# Designing a minibinder for Echinicola alpha-ribazole phosphatase

Target sequence (the phosphatase, or possibly one domain of it): MEIYLIRHTKPAIAKGTCYGQTDLHLADSFPEEANIIKTKLTGQITSIQVFSSPLLRCSTLAKALFPTVSITEDPRLMELDFGNWEMLAWDDIPKIEITPWMEDFVQVPCPGGESYRQLYDRCVAFITELKKQQIEKAIIITHAGPIRAIHAYFNNIALKDSFSLKVDYGEVIKLGN

Starting binder, 64 residues: MYVDFESFEDLIEILAEVAAEEGEEFDKEEEFGDEGLQDWSDVARLLYLLLYKYRGRRFRLRRR

Predicted structure:
């Protein structure tokens, strides 16, 4: 089974803002970014099943890339829930709250949100179910966190080391054979 | 050892210094773009690079 992970394009949000599951719209650069992604996918569209995070920045991209293909939205593909930190500037998050997270962002949950370990577990559950299906090619349109988690799972990388992978907006990462 | 910082943008400059001490080239525009940190992907990658990859010395980060 071949898996193609696609990170959504740039969202419409001020730089330095913490967000995960806040349902942001896409930046005005979206049409140009989507066209670039399309060129990365040419010749790979046949026998494809398409999965997407239900968040608008992913679902909008999925519909633009695959307008005639059925898209399965799955909430296990959503970005990390930053809970109380959602929509704060990173520099405005209370020091007493962010310090433990900075020391162990894998295990320490954001207040009112989830830990990166919890995100990993839900992404692995999704992949495990996907492996039980006889799918030749899967497109998964999601976020940087799930991409790193899924990549770490396939490559036996410890979750704390998963940020060794650089994942830009509109990045396409192939896994499997 | 503690490394004091006021903003996450300051940590990018600290990372460049740590990478140079380890004998590695570090291009902050290649790594984080010319507009600075965009999202938690950048923040967590910054933390990974600073605390785990470039560990000639163990750091403790302390925001003022």
């Amino acid at each position: 089974m071949e898996i193609y992970l696609i990170r959504h394009t740039k969202p419409a949000i001020a730089k330095g803002t913490c967000y995960g599951q806040t349902d942001l719209h896409l930046a005005d650069s979206f049409p140009e970014e989507a066209n670039i992604i399309k060129t990365k996918l040419t010749g790979q569209i046949t026998s494809i099943q398409v999965f997407s995070s239900p968040l608008l920045r992913c679902s909008t991209l999925a519909k633009a890339l695959f307008p005639t293909v059925s898209i399965t939205e799955d909430p296990r593909l959503m970005e990390l829930d930053f809970g109380n930190w959602e929509m704060l500037a990173w520099d405005d998050i209370p020091k007493i709250e962010i310090t433990p997270w900075m020391e162990d962002f894998v295990q320490v949950p954001c207040p009112g949100g989830e830990s990166y370990r919890q995100l990993y577990d839900r992404c692995v559950a999704f992949i495990t179910e996907l492996k039980k299906q006889q799918i030749e090619k899967a497109i998964i349109i999601t976020h940087a966190g799930p991409i790193r988690a899924i990549h770490a799972y396939f490559n036996n990388i410890a979750l704390k080391d998963s940020f060794s992978l650089k994942v830009d907006y509109g990045e396409v990462i192939k896994l499997g054979n | 050892m503690y490394v004091d910082f006021e903003s996450f943008e300051d940590l990018i400059e600290i990372l460049a210094e740590v990478a140079a001490e380890e004998g590695e080239e570090f291009d902050k525009e290649e790594e984080f773009g010319d507009e600075g940190l965009q999202d938690w992907s950048d923040v967590a990658r910054l933390l990974y690079l600073l605390l785990y990859k470039y560990r000639g010395r163990r750091f403790r980060l302390r925001r003022r």

The binder lays its third helix against a hydrophobic patch formed by the target's Phe82, Trp90, Trp101, Met102, Phe105 and Phe163. Charged target residues border the patch, including Arg7, Glu79, Arg148 and Lys166. The binder loop leading into that helix runs past the target's Lys15 and Gly16.

Nothing here is measured in an experiment: all structures and binding effects are computational predictions. Each design is made from the baseline, meaning the best binder so far, and compared with it. Replacements always refer to the binder.

## F5L/E31D/E35D/R45V

Q: How does F5L/E31D/E35D/R45V alter the predicted interaction with the target?

A: It is diminished, and the starting binder remains the baseline. No reliable binding arrangement emerges, so only the old contacts offer clues. Binder Arg45 hydrogen-bonds to the backbone of target Phe163 and Ser164, which a valine side chain cannot do. Shortening binder Glu35 may also strain its salt bridge to target Lys10.

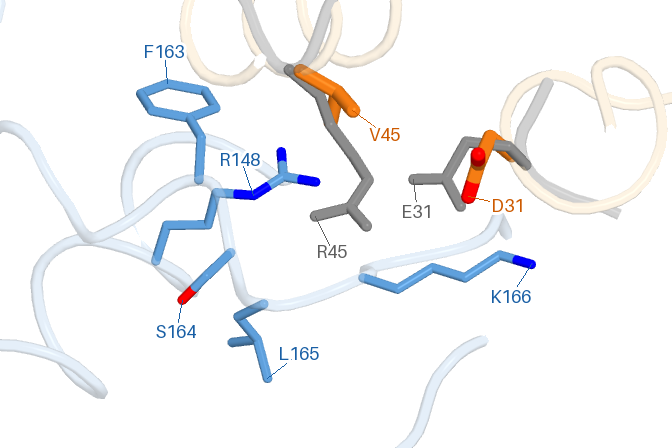
R45V and E31D near target Phe163, Ser164 and Lys166, with old side chains gray, new ones orange and target residues blue. The close-ups each come from a single predicted structure, whose polar contacts are dashed; the description keeps to bonds found in a majority of the models.

## W40F/L61A

Q: Judge W40F/L61A: does predicted binding drop, climb or hold steady?

A: It holds about steady, so the baseline stays. Binder Phe40 keeps most of tryptophan's hydrophobic neighbors, including target Phe82, Trp90 and Trp101, but lacks the ring NH to hydrogen-bond with target Glu79. Binder Ala61 lets go of target Met102. Both lost contacts appear dispensable here.

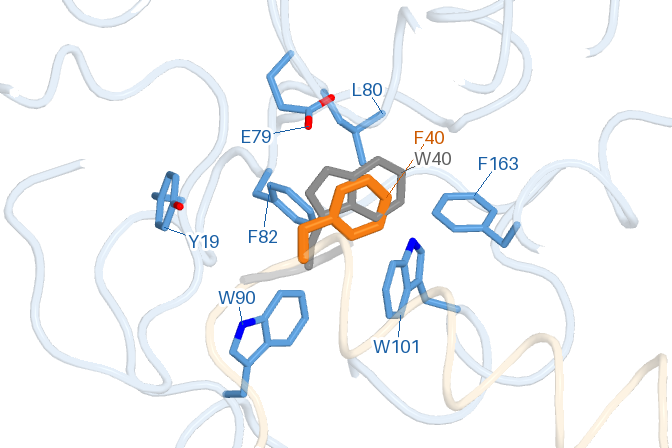
W40F among target Glu79, Phe82, Trp90 and Trp101.

## W40S/L51K

Q: A basic question, but what does W40S/L51K do to predicted affinity?

A: It raises it, and this design becomes the baseline. Binder Ser40 gives up tryptophan's broad contact, but still touches target Phe82 and Trp90 and hydrogen-bonds to the backbone of target Tyr19. Farther along the helix, Leu51 only grazes target Met102, whereas Lys51 bonds to the backbone of target Glu103. Either replacement could supply the gain.

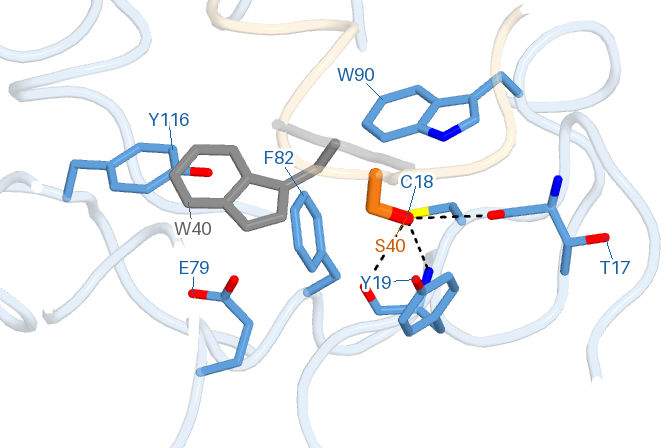
W40S beside target Tyr19, Phe82 and Trp90.

## Q38R/S41D

Q: What is the predicted binding consequence of Q38R/S41D?

A: Negligible, and the baseline stays. Binder Arg38 forms a salt bridge with target Asp168, while Asp41 turns serine's hydrogen bond with target Arg148 into another. The cost of drawing these charges away from water may cancel the benefit of pairing them.

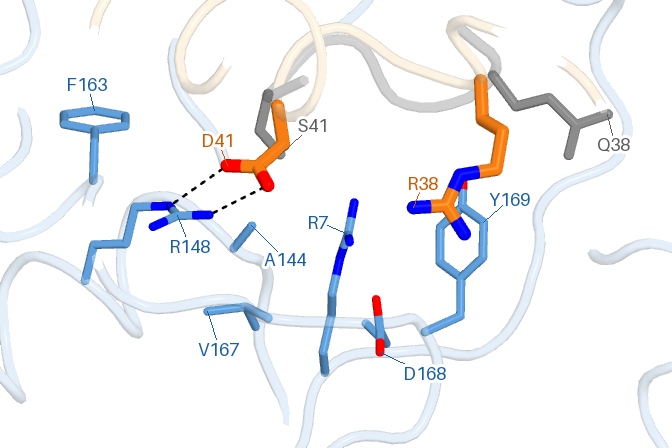
S41D and Q38R near target Ala144, Arg148 and Asp168.

## F5M/L37S/S40N/A44D

Q: Is F5M/L37S/S40N/A44D predicted to retain, exceed or fall short of baseline binding?

A: It falls far short, with no dependable placement on the target, and is discarded. Binder Ala44 rests against target Phe105 and Phe163, so aspartate would press a charge against aromatic rings. That is a plausible cause, although the other replacements may contribute.

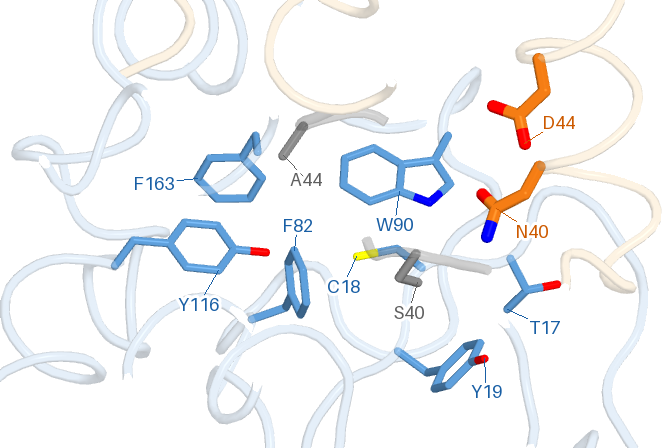
S40N and A44D near target Tyr19, Trp90 and Phe163, with the variant laid onto the earlier design's pose.

## I12L/E17R/Q38E/F59L

Q: How does I12L/E17R/Q38E/F59L alter the modelled interaction?

A: It leaves it essentially unaltered, and the baseline stays. Binder positions 12 and 17 lie off the interface, and Leu59 touches target Met102 as phenylalanine does. Binder Glu38 gains a salt bridge to target Lys10. With either charge tolerated, loop position 38 looks permissive.

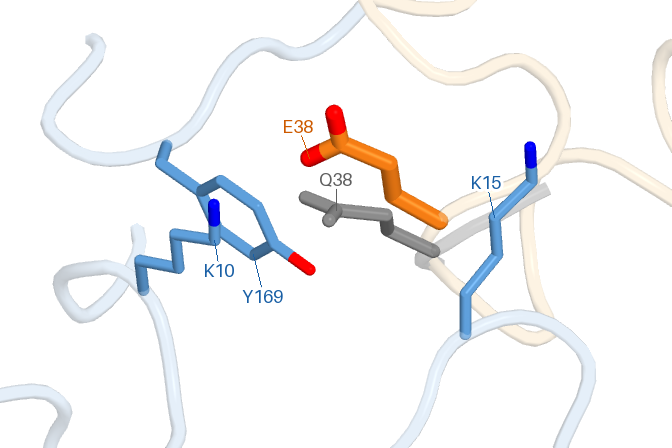
Q38E near target Lys10, Lys15 and Tyr169.

## F5L/S7F/E35D/D39T

Q: Judge F5L/S7F/E35D/D39T: does predicted binding drop, climb or hold steady?

A: It drops sharply, and the design is set aside without a trustworthy model of its complex. Neutral threonine cannot keep the salt bridge from binder Asp39 to target Arg7. However, F5L and E35D also appear in the first design, so disturbing their contacts with target Met102 and Lys15 may matter too.

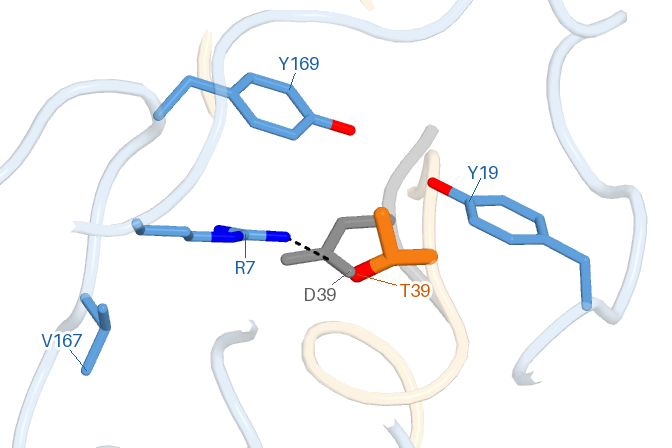
D39T near target Arg7, Tyr19 and Tyr169.

## L37K/Q38N/R45K/L47A

Q: What does L37K/Q38N/R45K/L47A do to predicted affinity?

A: It reduces it greatly, and the baseline stays. The binder's position is again uncertain. Alanine is probably too short to replace binder Leu47 against target Trp101, Met102 and Phe105. Lysine keeps the charge of binder Arg45 but lacks the forked tip that bonds to the target backbone.

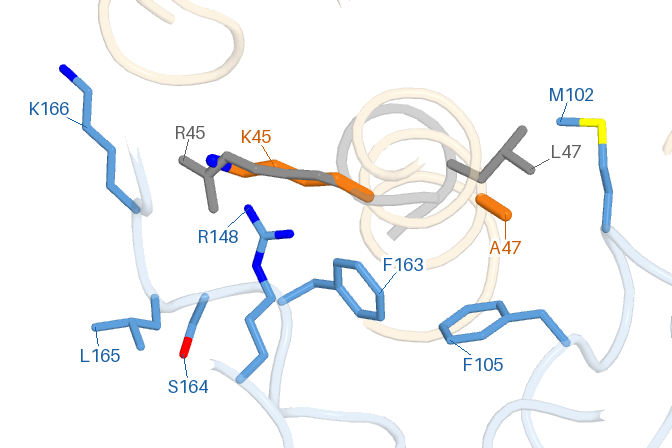
R45K and L47A near target Met102, Phe105, Phe163 and Ser164.

## S40W/V43I/L47I/F59L

Q: What is the predicted binding consequence of S40W/V43I/L47I/F59L?

A: Negligible, so nothing carries forward. Binder Trp40 recovers its aromatic neighbors and its hydrogen bond to target Glu79. The other replacements remain hydrophobic and keep most contacts, though binder Ile47 misses target Trp101. This hints that Lys51 matters more than Ser40 to the binder's earlier gain, without isolating it.

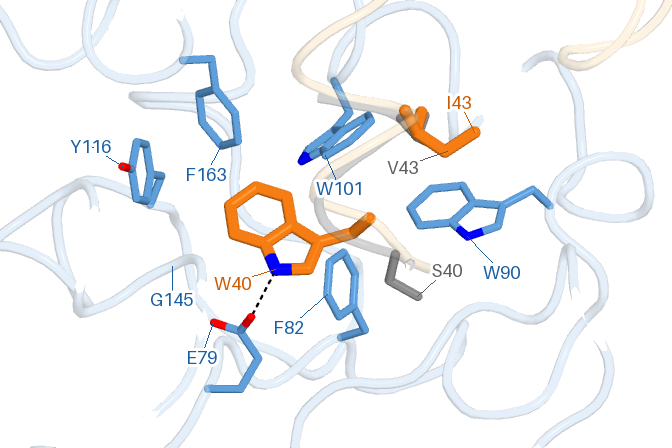
S40W and V43I among target Glu79, Phe82, Trp90 and Trp101.

## S7R/S41T/K51Q/L61V

Q: Is S7R/S41T/K51Q/L61V predicted to retain, exceed or fall short of baseline binding?

A: It roughly retains it, and the baseline stays. Binder Thr41 preserves the hydrogen bond to target Arg148, and Gln51 bonds to the backbone of target Met102 instead of Glu103. Similar polar groups seem to do similar jobs. A new salt bridge from binder Arg7 to target Asp91 brings no evident net gain.

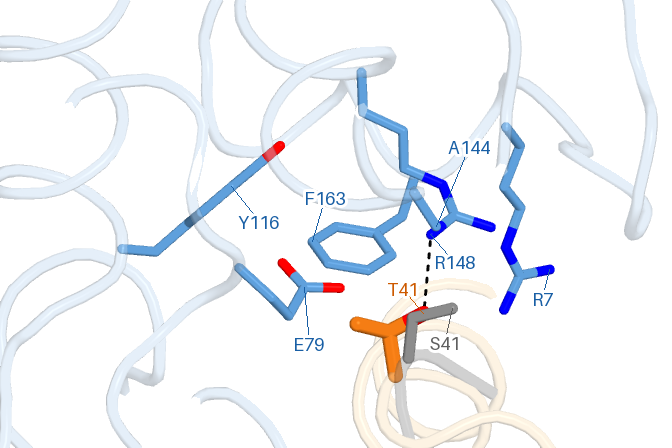
S41T near target Ala144 and Arg148.

## Q38R/S41D/A44L/L49F

Q: How does Q38R/S41D/A44L/L49F alter the predicted interaction?

A: It is enhanced, and all four replacements enter the baseline. Binder Leu44 keeps alanine's contacts with target Phe105 and Phe163 and also reaches Trp101. Q38R/S41D makes little difference alone, and binder Phe49 has no lasting target contact, so better filling of the hydrophobic patch is the likeliest explanation. Binder Tyr52 also gains a hydrogen bond to target Asp104.

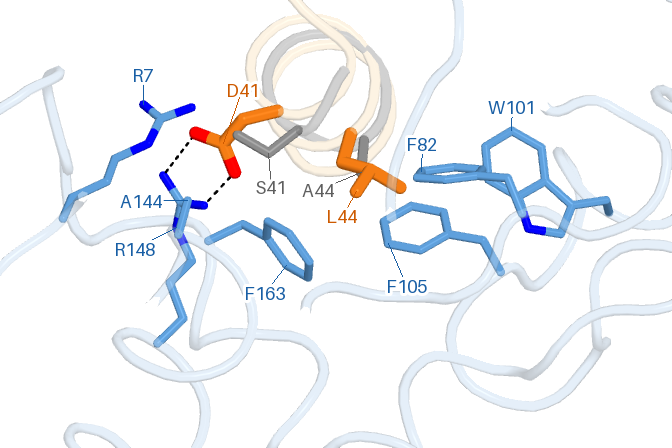
A44L and S41D near target Trp101, Phe105, Arg148 and Phe163.

## V43I/F49L/K51P/F59L

Q: Judge V43I/F49L/K51P/F59L: does predicted binding drop, climb or hold steady?

A: It drops steeply, so the baseline stays. Binder Pro51 loses lysine's salt bridge and hydrogen bond to target Glu103, and proline probably distorts the helix. Neighboring Tyr52 loses target Asp104. Binder Leu59 also leaves target Met102, but V43I and F59L are tolerated on the previous baseline, making proline the main suspect.

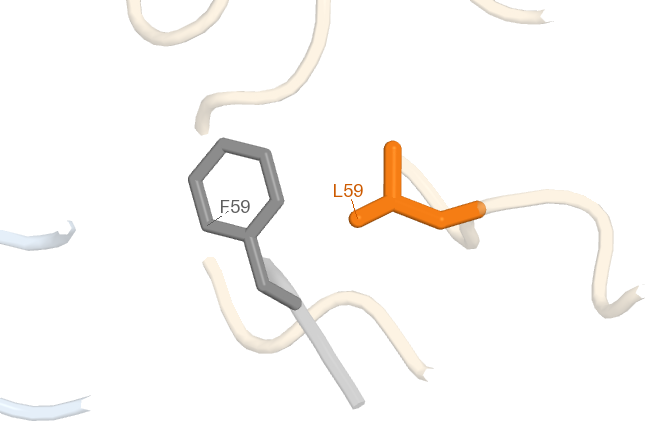
F59L, with the old binder laid onto the new pose and no target residue close enough to draw.

## R38Q/S40W/D41S/K51L

Q: What does R38Q/S40W/D41S/K51L do to predicted affinity?

A: It reduces it substantially, and these returns to the starting residues are dropped. Binder Leu51 loses target Glu103, and Ser41 has only a hydrogen bond to target Arg148. Binder Trp40 regains broad contact, yet Leu47 slips off target Phe105. Tryptophan may fit less comfortably one helical turn from the enlarged Leu44.

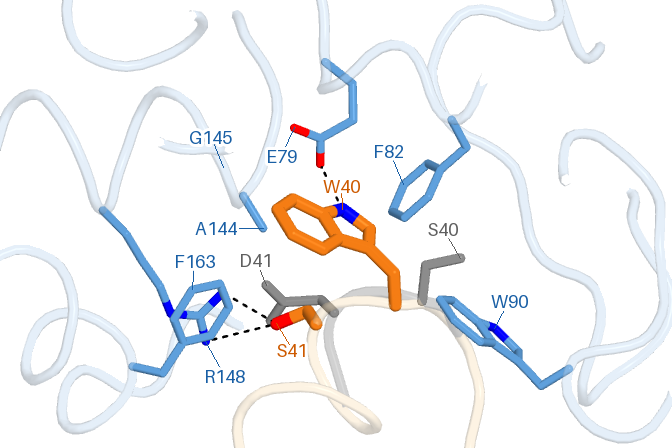
S40W and D41S near target Glu79, Phe82, Trp90 and Arg148.

## E30D/D41N/L44E/Y48N

Q: What is the predicted binding consequence of E30D/D41N/L44E/Y48N?

A: Decline, and a large one, so the baseline stays. Binder Glu44 pairs with target Arg148 but loses Trp101 and brings charge into the aromatic patch. Binder Asn48 keeps only target Phe163, whereas tyrosine also covers Lys160, Asp161 and Ser164. The new polar bonds apparently cannot repay the lost packing.

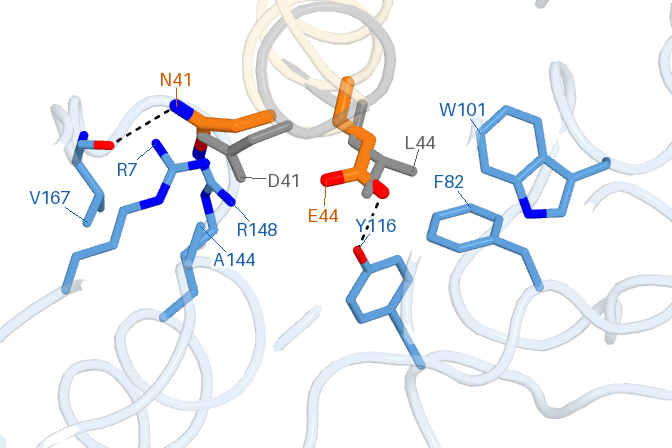
L44E and D41N near target Trp101, Tyr116 and Arg148.

## S40Y/V43Y/R45E/R58K

Q: Is S40Y/V43Y/R45E/R58K predicted to retain, exceed or fall short of baseline binding?

A: It falls well short and is discarded. Binder Glu45 removes a positive charge beside target Arg148, but also loses arginine's packing and its bond to the backbone of target Phe163. Those contacts may outweigh the repulsion. Bulky tyrosines at binder positions 40 and 43 could also unsettle the helix.

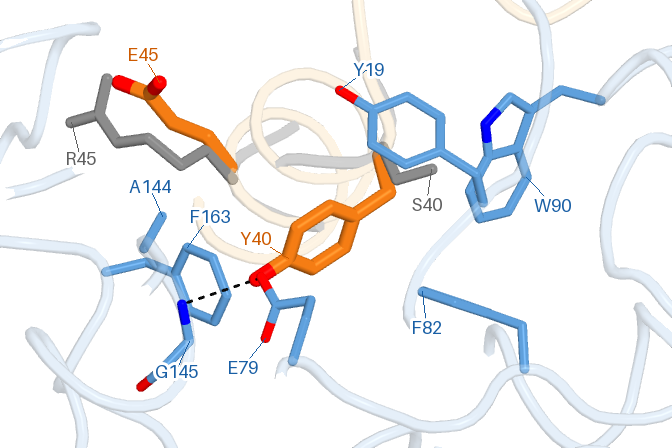
S40Y and R45E near target Glu79, Phe82 and Phe163.

## F5M/R38W/Y52R/R58Y

Q: How does F5M/R38W/Y52R/R58Y alter the predicted interaction?

A: It is greatly diminished, and the baseline stays. Binder Tyr52 lies against target Phe105, Val106 and Lys160 and hydrogen-bonds to Asp104. Arginine trades all this for a salt bridge to target Asp161, close to the like-charged Lys160. Binder Tyr58 also makes less contact with target Glu103. Both changes plausibly loosen this end of the interface.

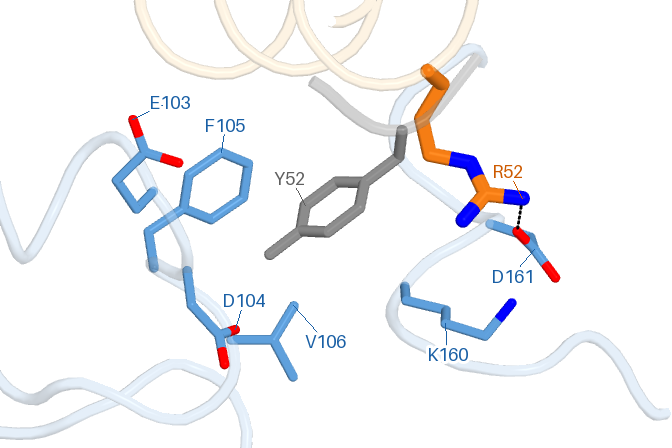
Y52R near target Asp104, Phe105, Lys160 and Asp161.

## E13R/E35P/D41K/L47I

Q: Judge E13R/E35P/D41K/L47I: does predicted binding drop, climb or hold steady?

A: It climbs, and this design becomes the baseline. Binder Lys41 leaves aspartate's partner, target Arg148, to pair with Glu79, lie against Phe82 and bond to the backbone of Tyr19. It thus takes up contacts that tryptophan makes from position 40, which may explain the gain. Binder Ile47 keeps leucine's neighbors, Arg13 stays off the interface, and Pro35 may stiffen the loop. None is tested alone.

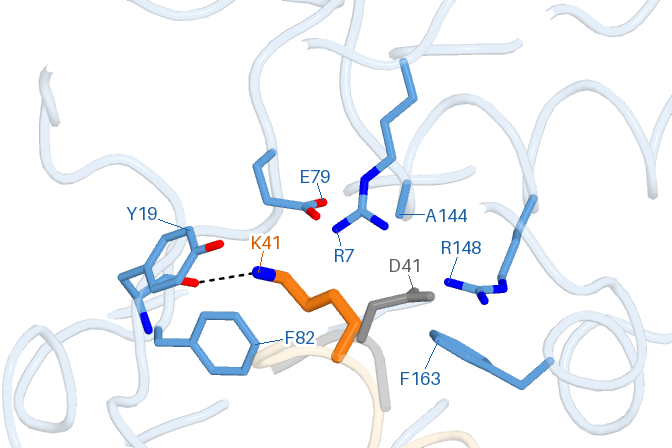
D41K near target Tyr19, Glu79, Phe82 and Arg148.

## D34E/S40W/V43I/L44A

Q: What does D34E/S40W/V43I/L44A do to predicted affinity?

A: It reduces it markedly, so the baseline stays. Binder Trp40 contacts target Glu79 and seems to displace Lys41, which loses its bond to target Tyr19 and sits near the like-charged Arg7. Binder Ala44 no longer reaches target Trp90 or Trp101. A salt bridge from binder Glu34 to target Lys15 does not compensate.

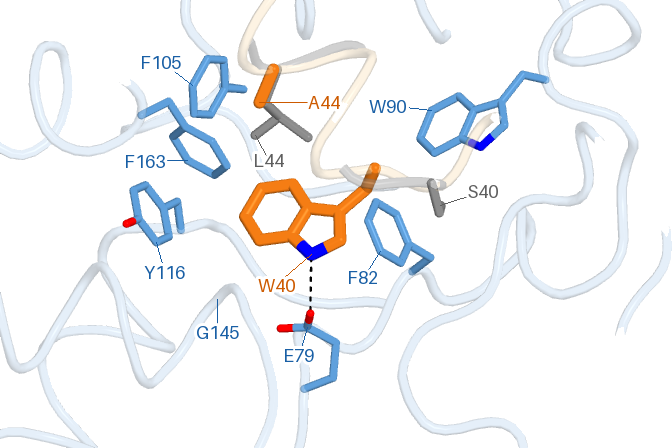
S40W and L44A near target Glu79, Trp90 and Phe105, with the old binder laid onto the new pose.

## What this target wants from a binder

The best design carries E13R/E35P/Q38R/W40S/S41K/A44L/L47I/L49F/L51K. It is predicted to bind far better than the starting binder, and its interface is modelled with confidence.

Final sequence: MYVDFESFEDLIRILAEVAAEEGEEFDKEEEFGDPGLRDSKDVLRLIYFLKYKYRGRRFRLRRR

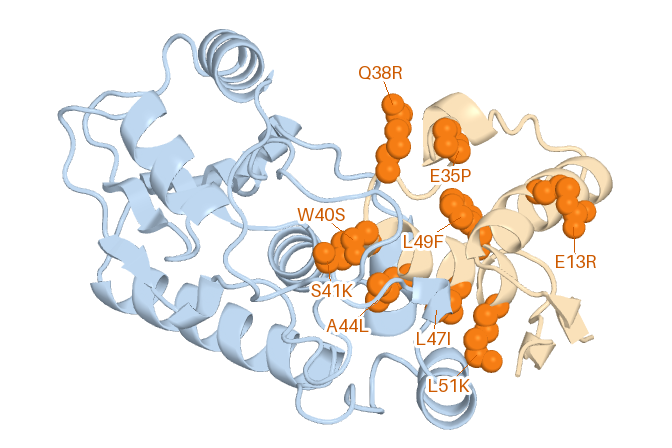
The final complex, with the target pale blue, the binder pale orange and side chains that differ from the start as orange spheres.

The predictions favor a binder helix with a hydrophobic face: Val43, Leu44 and leucine or isoleucine at 47, covering the target's Trp90, Trp101, Met102, Phe105 and Phe163. Binder Tyr48 and Tyr52 extend that face toward target Lys160 and Asp161.

Around it, they favor specific polar partners. A small Ser40 leaves room for binder Lys41 to reach target Glu79. Binder Asp39 pairs with target Arg7, binder Lys51 pairs with target Glu103, and binder Arg45 bonds to the backbone around target Phe163.

They disfavor acids at binder position 44, alanine at 47, proline at 51, replacing Arg45, and a large ring at 40 once its neighbors have grown. These lessons are inferred from replacements made in groups. Throughout, an extra salt bridge is no guarantee of better predicted binding, especially when it costs hydrophobic contact.